Q: What is the target, and where does the binder sit on it?

A: The target is a phosphoesterase, possibly just one domain of it. A 93-residue minibinder lies against several of its strands and neighboring loops, a site mixing hydrophobic and charged side chains. All structures and outcomes here are computed, not measured.

Q: The target sequence is: MQIGVIADTHSKMRPEALEALKGSDLILHAGDVGRDEVLEALEAIAPVVAIRGNIDKTGRAANLPDVQDLEFLGHAFYMLHDVKTLDIDPQGRYRVVIAGHSHKPRNEWVGDVLYFNPGGAGPRRFTLPITVGRLEVNEDGVSGEIIELPV

The starting binder is: MRYVAEVEVRGRRYRALIVAKPAPGRPDRLKVLFNLRAPGYPVLLAFARRAPLDEGEIIRETYRRFREFLRRNRERMPAEMMEVADALERAAQ

Predicted starting complex, target first:
Amino acid sequence: MQIGVIADTHSKMRPEALEALKGSDLILHAGDVGRDEVLEALEAIAPVVAIRGNIDKTGRAANLPDVQDLEFLGHAFYMLHDVKTLDIDPQGRYRVVIAGHSHKPRNEWVGDVLYFNPGGAGPRRFTLPITVGRLEVNEDGVSGEIIELPV
Amino acid sequence: MRYVAEVEVRGRRYRALIVAKPAPGRPDRLKVLFNLRAPGYPVLLAFARRAPLDEGEIIRETYRRFREFLRRNRERMPAEMMEVADALERAAQ
């Protein structure tokens, strides 16, 4: 199972991001969506679950949950916008913690939990790359990949 | 297989979609995706099962897994979600 992961689009839906996410079985958006057209473009590719980010005060995104529990092939996922607000211990409860907000890609195992941030896919911030993420999920485990967009 | 149901609970509409496909290269395995569109709290689950299963078995297994998911995450679930699960099961009769 292939999961596309995107965050911090800030109303900018890059064609390069859509191309990189093609072939996903589903897409997760870790917040700071912006305009409804972002969600509409992603939904044309695959089923989408998104959370609300700091900027999401109007439109569809304003009505999204702040955090989301998910389960794929026996693995529990926890998605929140800012990992610094994590107020639970994910060890023994979650396989994957997905976050955005920092625009800094992260693909790091801490104990039995994968901490995954796809980076920012919207407007460029400082010298940070423009990225999306991919999670490969099977019954035996999860692996992540950060995909830098050619922009 | 593609199954759609829509239910109303406490004046809100919930739309469930269940999609089951053979896993790529594995015709003896089904990959099942459950997507519940709900105001303010969507649910997306996926699981795998040994094939074949008939449509009724896939739907019942999906709703069983949805209830398990709701119980594991009770502290964050809207109170009406168990009523949604009940309504979906009745609609599948």
């Amino acid at each position: 199972m292939q999961i596309g992961v995107i965050a911090d689009t800030h109303s900018k839906m890059r064609p390069e991001a859509l191309e990189a996410l093609k072939g996903s079985d589903l897409i997760l958006h870790a917040g700071d969506v912006g305009r409804d057209e972002v969600l509409e473009a992603l939904e044309a590719i695959a089923p989408v679950v998104a959370i609300r980010g700091n900027i999401d005060k109007t439109g569809r995104a304003a009505n999204l949950p702040d955090v989301q529990d998910l389960e794929f092939l026996g693995h529990a996922f926890y998605m929140l916008h800012d990992v610094k607000t994590l107020d639970i211990d994910p060890q023994g409860r979650y396989r994957v913690v997905i976050a955005g907000h920092s625009h800094k890609p992260r693909n790091e195992w801490v104990g039995d939990v994968l901490y995954f941030n796809p980076g920012g896919a919207g407007p460029r911030r400082f010298t940070l790359p423009i990225t999306v993420g991919r999670l490969e999920v099977n019954e035996d485990g999860v692996s992540g990949e950060i995909i830098e967009l050619p922009v | 297989m593609r199954y759609v149901a829509e239910v109303e609970v406490r004046g809100r509409r919930y739309r469930a979609l269940i999609v089951a496909k053979p896993a790529p290269g594995r015709p003896d395995r089904l990959k099942v995706l459950f997507n519940l569109r709900a105001p303010g709290y969507p649910v997306l689950l996926a699981f795998a099962r040994r094939a074949p299963l008939d449509e009724g078995e896939i739907i019942r297994e999906t709703y069983r897994r949805f209830r398990e998911f709701l119980r594991r995450n009770r502290e964050r679930m809207p109170a009406e979600m168990m009523e949604v699960a009940d309504a979906l099961e009745r609609a599948a009769q």

How do they meet?

A: The binder's fourth strand pairs with the target through backbone hydrogen bonds from Ala46 to target Glu71 and Leu73. Its third strand, the intervening loop and its first helix add packing and salt bridges.

Q: Imagine a mutant that differs from the start only by Y41F. How does its affinity compare?

A: It is predicted to be far lower. Binder Tyr41, in the loop, rests against target Pro65 and Gln68. Phenylalanine keeps the ring, yet the mutant has no reliable placement on the target. The hydroxyl may matter, though the contacts do not show why.

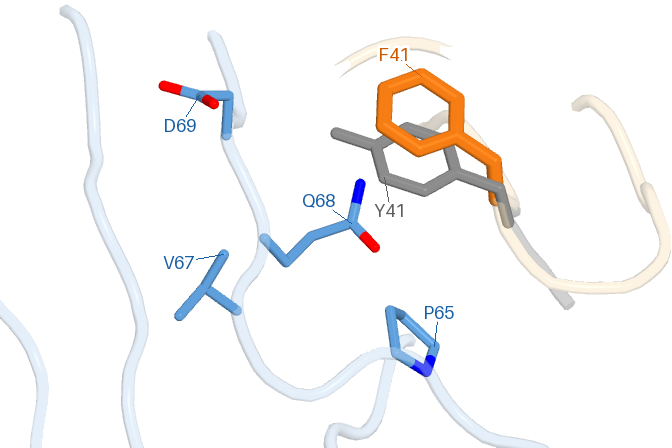
Y41F is laid onto the earlier design's pose, with the old side chain gray, the new one orange, and target Pro65, Val67, Gln68 and Asp69 blue. Each close-up shows one of several predicted models, with close polar atoms joined by dashes; the text goes by what most predictions agree on, which may be fewer bonds.

Q: Judge the N35F mutant: does binding drop?

A: Yes, predicted binding drops sharply. Binder Asn35, on the third strand, only grazes target Pro47. With phenylalanine the binding arrangement becomes uncertain, perhaps because a light contact does not mean there is room for a large ring.

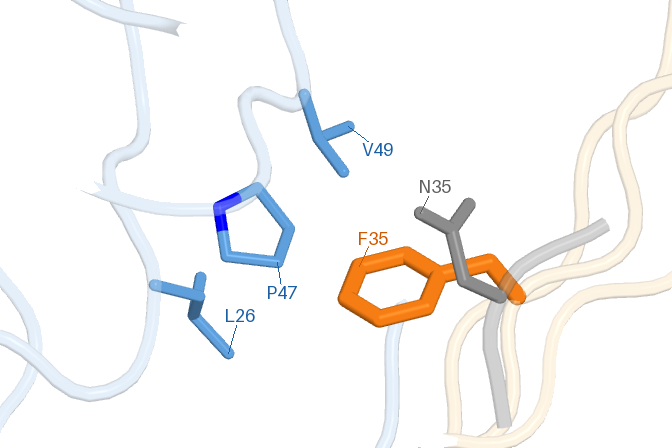
N35F is shown with target Leu26, Pro47 and Val49.

Q: Does A46R bind less or more avidly than the best design so far?

A: Far less avidly, by prediction. Besides pairing backbones, binder Ala46 tucks against target Met1. Arginine leaves no dependable model of the complex. A long, charged side chain plausibly fits badly where the backbones must come so close.

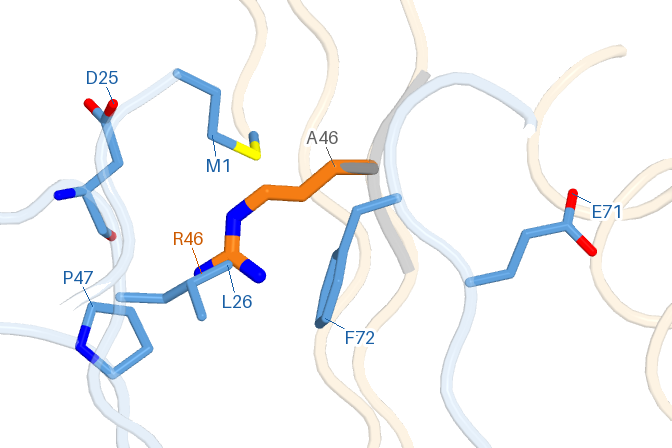
A46R is overlaid on the earlier pose, near target Met1, Glu71 and Phe72.

Q: What is the effect of R76H on binding?

A: Negative, and strongly so in the prediction. Binder Arg76, on the first helix, forms a salt bridge with target Asp69, leans on Tyr78 and hydrogen-bonds to Tyr94, although the target's like-charged Arg93 is close. The histidine mutant's placement is unresolved. Shorter and mostly neutral, histidine probably cannot replace those interactions.

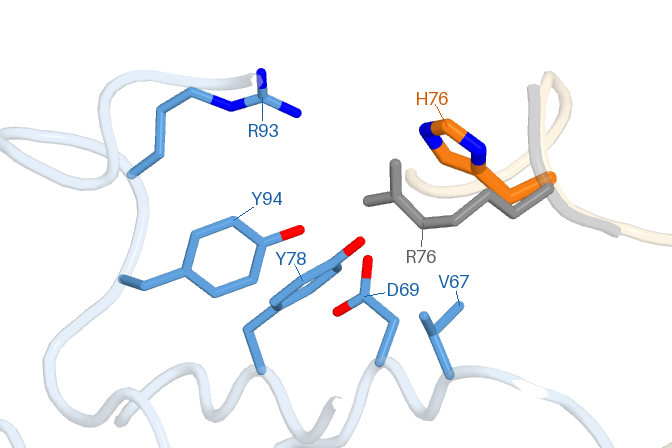
R76H is shown with target Asp69, Tyr78, Arg93 and Tyr94.

Q: After L33F, how well does the binder bind?

A: It is expected to bind far less well. Binder Leu33, on the third strand, sits against target Pro47, while the phenylalanine version finds no convincing fit. Both side chains are hydrophobic, so size or shape is the likelier problem.

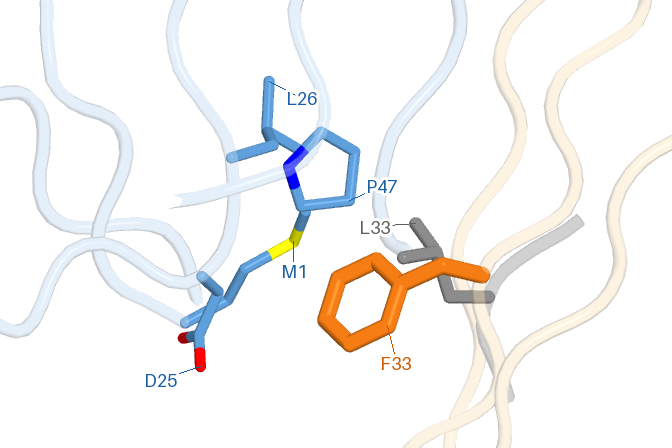
L33F appears beside target Met1, Asp25, Leu26 and Pro47.

Q: If we make Y41N, do we lose affinity?

A: Yes, computed affinity falls steeply. Asparagine offers the binder's loop a polar group but removes the ring that lies on target Pro65 and Gln68, and no trustworthy pose emerges. Polarity alone seems insufficient here.

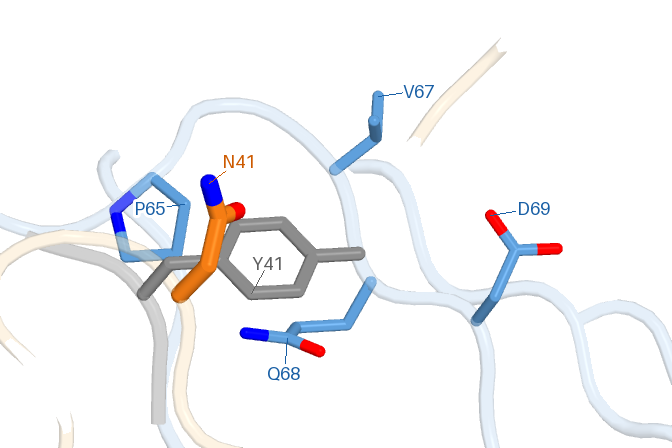
Y41N is shown with target Pro65, Val67, Gln68 and Asp69.

Q: Suppose the only difference is Y41H. How does affinity compare?

A: Predicted affinity is far lower. Histidine is both aromatic and polar, but the model is too uncertain to say whether it still reaches target Pro65 and Gln68. Together, the substitutions here suggest that tyrosine's particular combination of ring, length and hydroxyl matters.

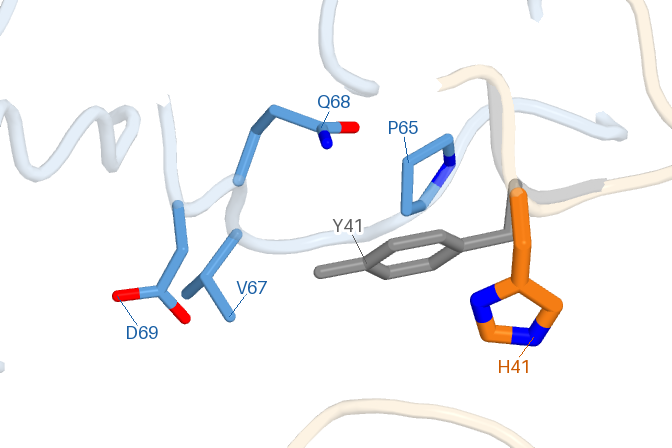
Y41H is laid onto the earlier pose beside target Pro65, Val67, Gln68 and Asp69.

Q: Consider R74P: does binding drop?

A: Yes, modelled binding drops. Binder Arg74 has no consistent contact with the target, so lost contacts do not explain the result or the mutant's doubtful placement. It lies in the first helix, however, and proline lacks the backbone hydrogen-bond donor a helix needs. It may disturb nearby binder Arg72 and Arg76, which do engage the target.

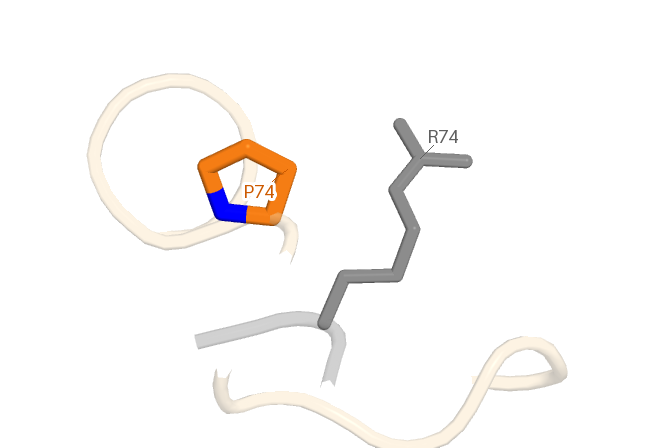
R74P is shown with no target residue close enough to be drawn.

Q: Does the F69W mutant bind less or more avidly?

A: Much less avidly, according to the prediction. Binder Phe69, on the same helix, packs against target Asp69 and Leu70. With tryptophan the complex is poorly defined, possibly because the larger double ring does not fit between helix and target.

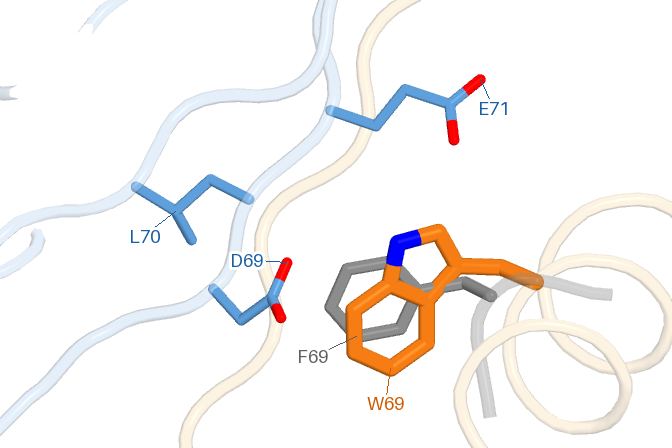
F69W appears with target Asp69, Leu70 and Glu71.

Q: Briefly, what is the effect of L33H?

A: Strongly negative for predicted binding. Histidine puts a polar ring where binder Leu33 meets target Pro47, and no clear pose remains. Since phenylalanine also fares badly, this position appears to prefer an aliphatic side chain to a flat ring.

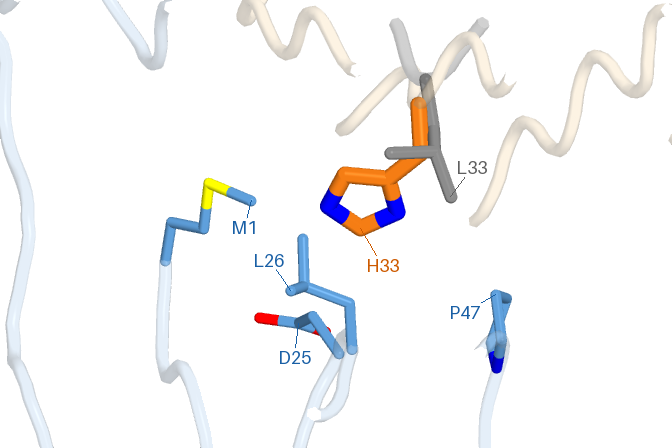
L33H is shown with target Met1, Asp25, Leu26 and Pro47.

Q: How well does the binder bind after R29H?

A: Probably far less well, the prediction says. Binder Arg29, on the third strand, makes a salt bridge with target Glu139. The mutant's contacts cannot be assigned reliably, but histidine likely lacks the reach and charge for that pairing.

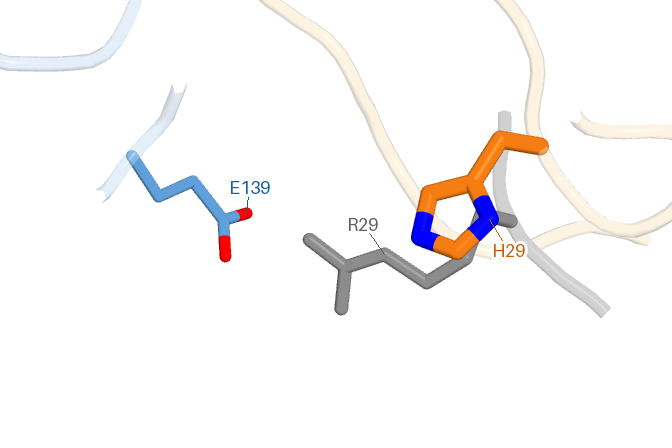
R29H is shown with target Glu139.

Q: If we make G40A, does it cost affinity?

A: Yes, a great deal of predicted affinity. Binder Gly40, in the loop, just brushes target Asn63, Leu64 and Pro65, and alanine leaves the binding mode unsettled. The added methyl may crowd the target, or the loop may need a backbone shape that favors glycine. The start remains the best design so far.

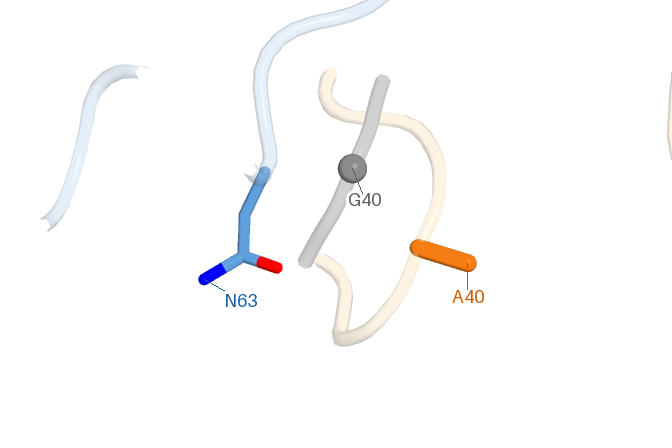
G40A appears beside target Asn63.

Q: Imagine changing that design only by K31E. How does its affinity compare?

A: It is predicted to be far higher. Binder Lys31, on the third strand, forms a salt bridge with target Asp25, whereas Glu31 packs against target Met1 and Leu73. Binder Lys21 now pairs with Asp25, so that target charge keeps a partner.

Binder Asn35 also settles against target Pro47, and binder Ala48 against target Glu139, while binder Phe69 loses its contact with target Leu70. The charge reversal may let the sheet seat better by changing which lysine meets Asp25. K31E is carried forward.

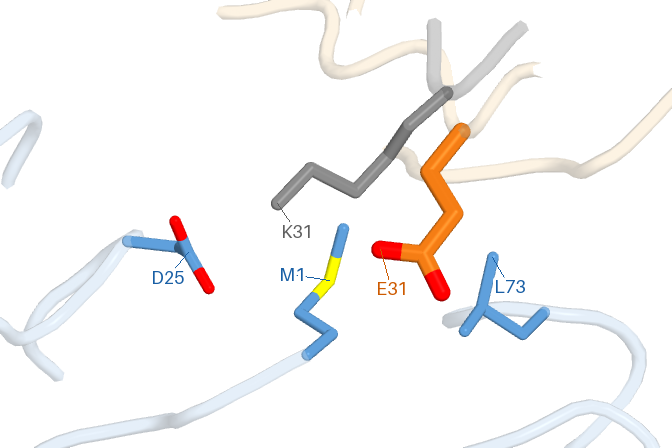
K31E is shown with target Met1, Asp25 and Leu73.

Q: Judge V43F, added to K31E: does binding drop?

A: No, predicted binding climbs. Binder Val43, on the fourth strand, scarcely reaches target Val49, while Phe43 lies against target Leu70. The ring probably covers hydrophobic surface that valine is too short to use.

Binder Leu45 also regains its packing against target Glu71, and binder Arg76 its hydrogen bond to target Tyr94, both seen in the starting design. V43F is kept.

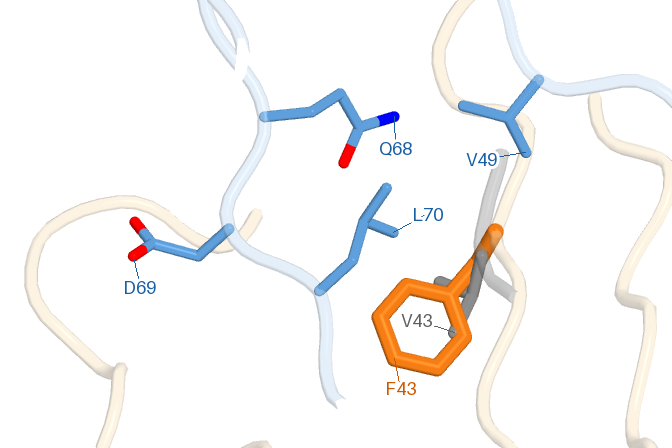
V43F appears with target Val49, Gln68, Asp69 and Leu70.

Q: With L44A added, does the binder hold on less or more avidly than the best design so far?

A: More avidly, by prediction. Binder Leu44, on the fourth strand, contacts target Leu26, Pro47, Val49 and Phe72, and alanine retains only Leu26 and Phe72. Yet other binder residues gain: Glu31 hydrogen-bonds to the backbone of target Met1, Leu33 packs against that same methionine, and Pro42 meets target Val49.

Binder Leu45 loses its contact with target Glu71. On balance, the smaller side chain may let the surrounding surfaces close together. L44A is kept.

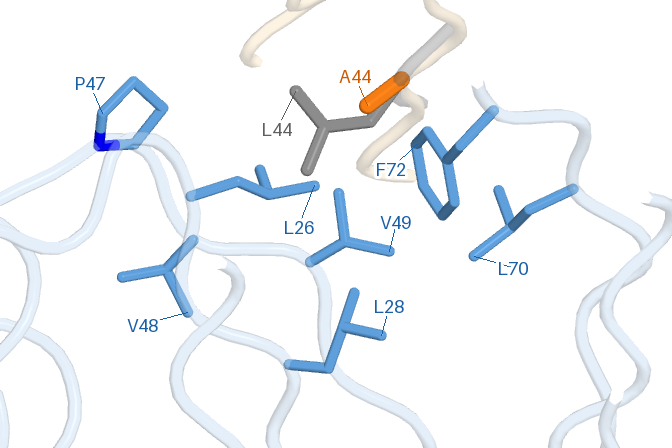
L44A is shown with target Leu26, Pro47, Val49 and Phe72.

Q: Which design ranks best overall?

A: K31E/V43F/L44A, which is predicted to bind far better than the start and has a confidently modelled interface.

Its sequence is: MRYVAEVEVRGRRYRALIVAKPAPGRPDRLEVLFNLRAPGYPFALAFARRAPLDEGEIIRETYRRFREFLRRNRERMPAEMMEVADALERAAQ

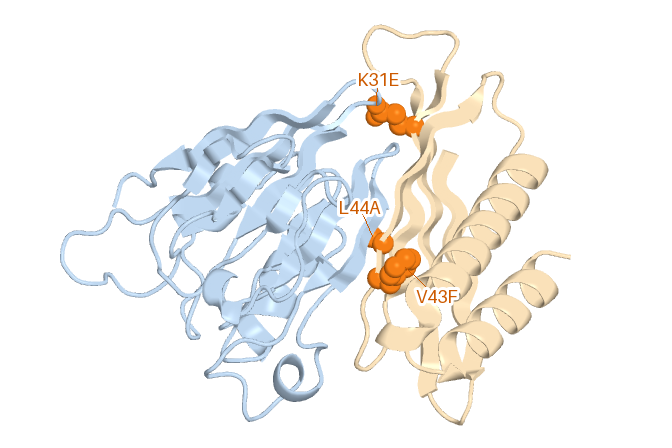
The final complex has the target in pale blue and the binder in pale orange, with the K31E/V43F/L44A side chains as orange spheres.

Q: What does this target want from a binder?

A: The predictions favor a close-fitting strand paired with the backbone of target Glu71 and Leu73. On the binder, that means small side chains at Ala44 and Ala46, with an aromatic Phe43 reaching target Leu70. Around this strand, they favor binder Leu33 against target Met1 and Leu26, a compact Asn35 against target Pro47, Gly40 and Tyr41 in the loop by target Pro65, and Phe69 on the helix.

For charge, they favor binder Lys21, Arg29, Arg72 and Arg76 opposite target Asp25, Glu139, Glu71 and Asp69, respectively, although the case for Lys21 and Arg72 rests on contacts alone. At binder position 31, glutamate is preferred to lysine.

They disfavor added bulk at binder positions 35, 40, 46 and 69, rings at 33, histidine in place of Arg29 or Arg76, and proline at 74 in the helix. Neither phenylalanine, asparagine nor histidine stands in for Tyr41. These cautions all come from single substitutions in the starting design, so the final design may tolerate them differently.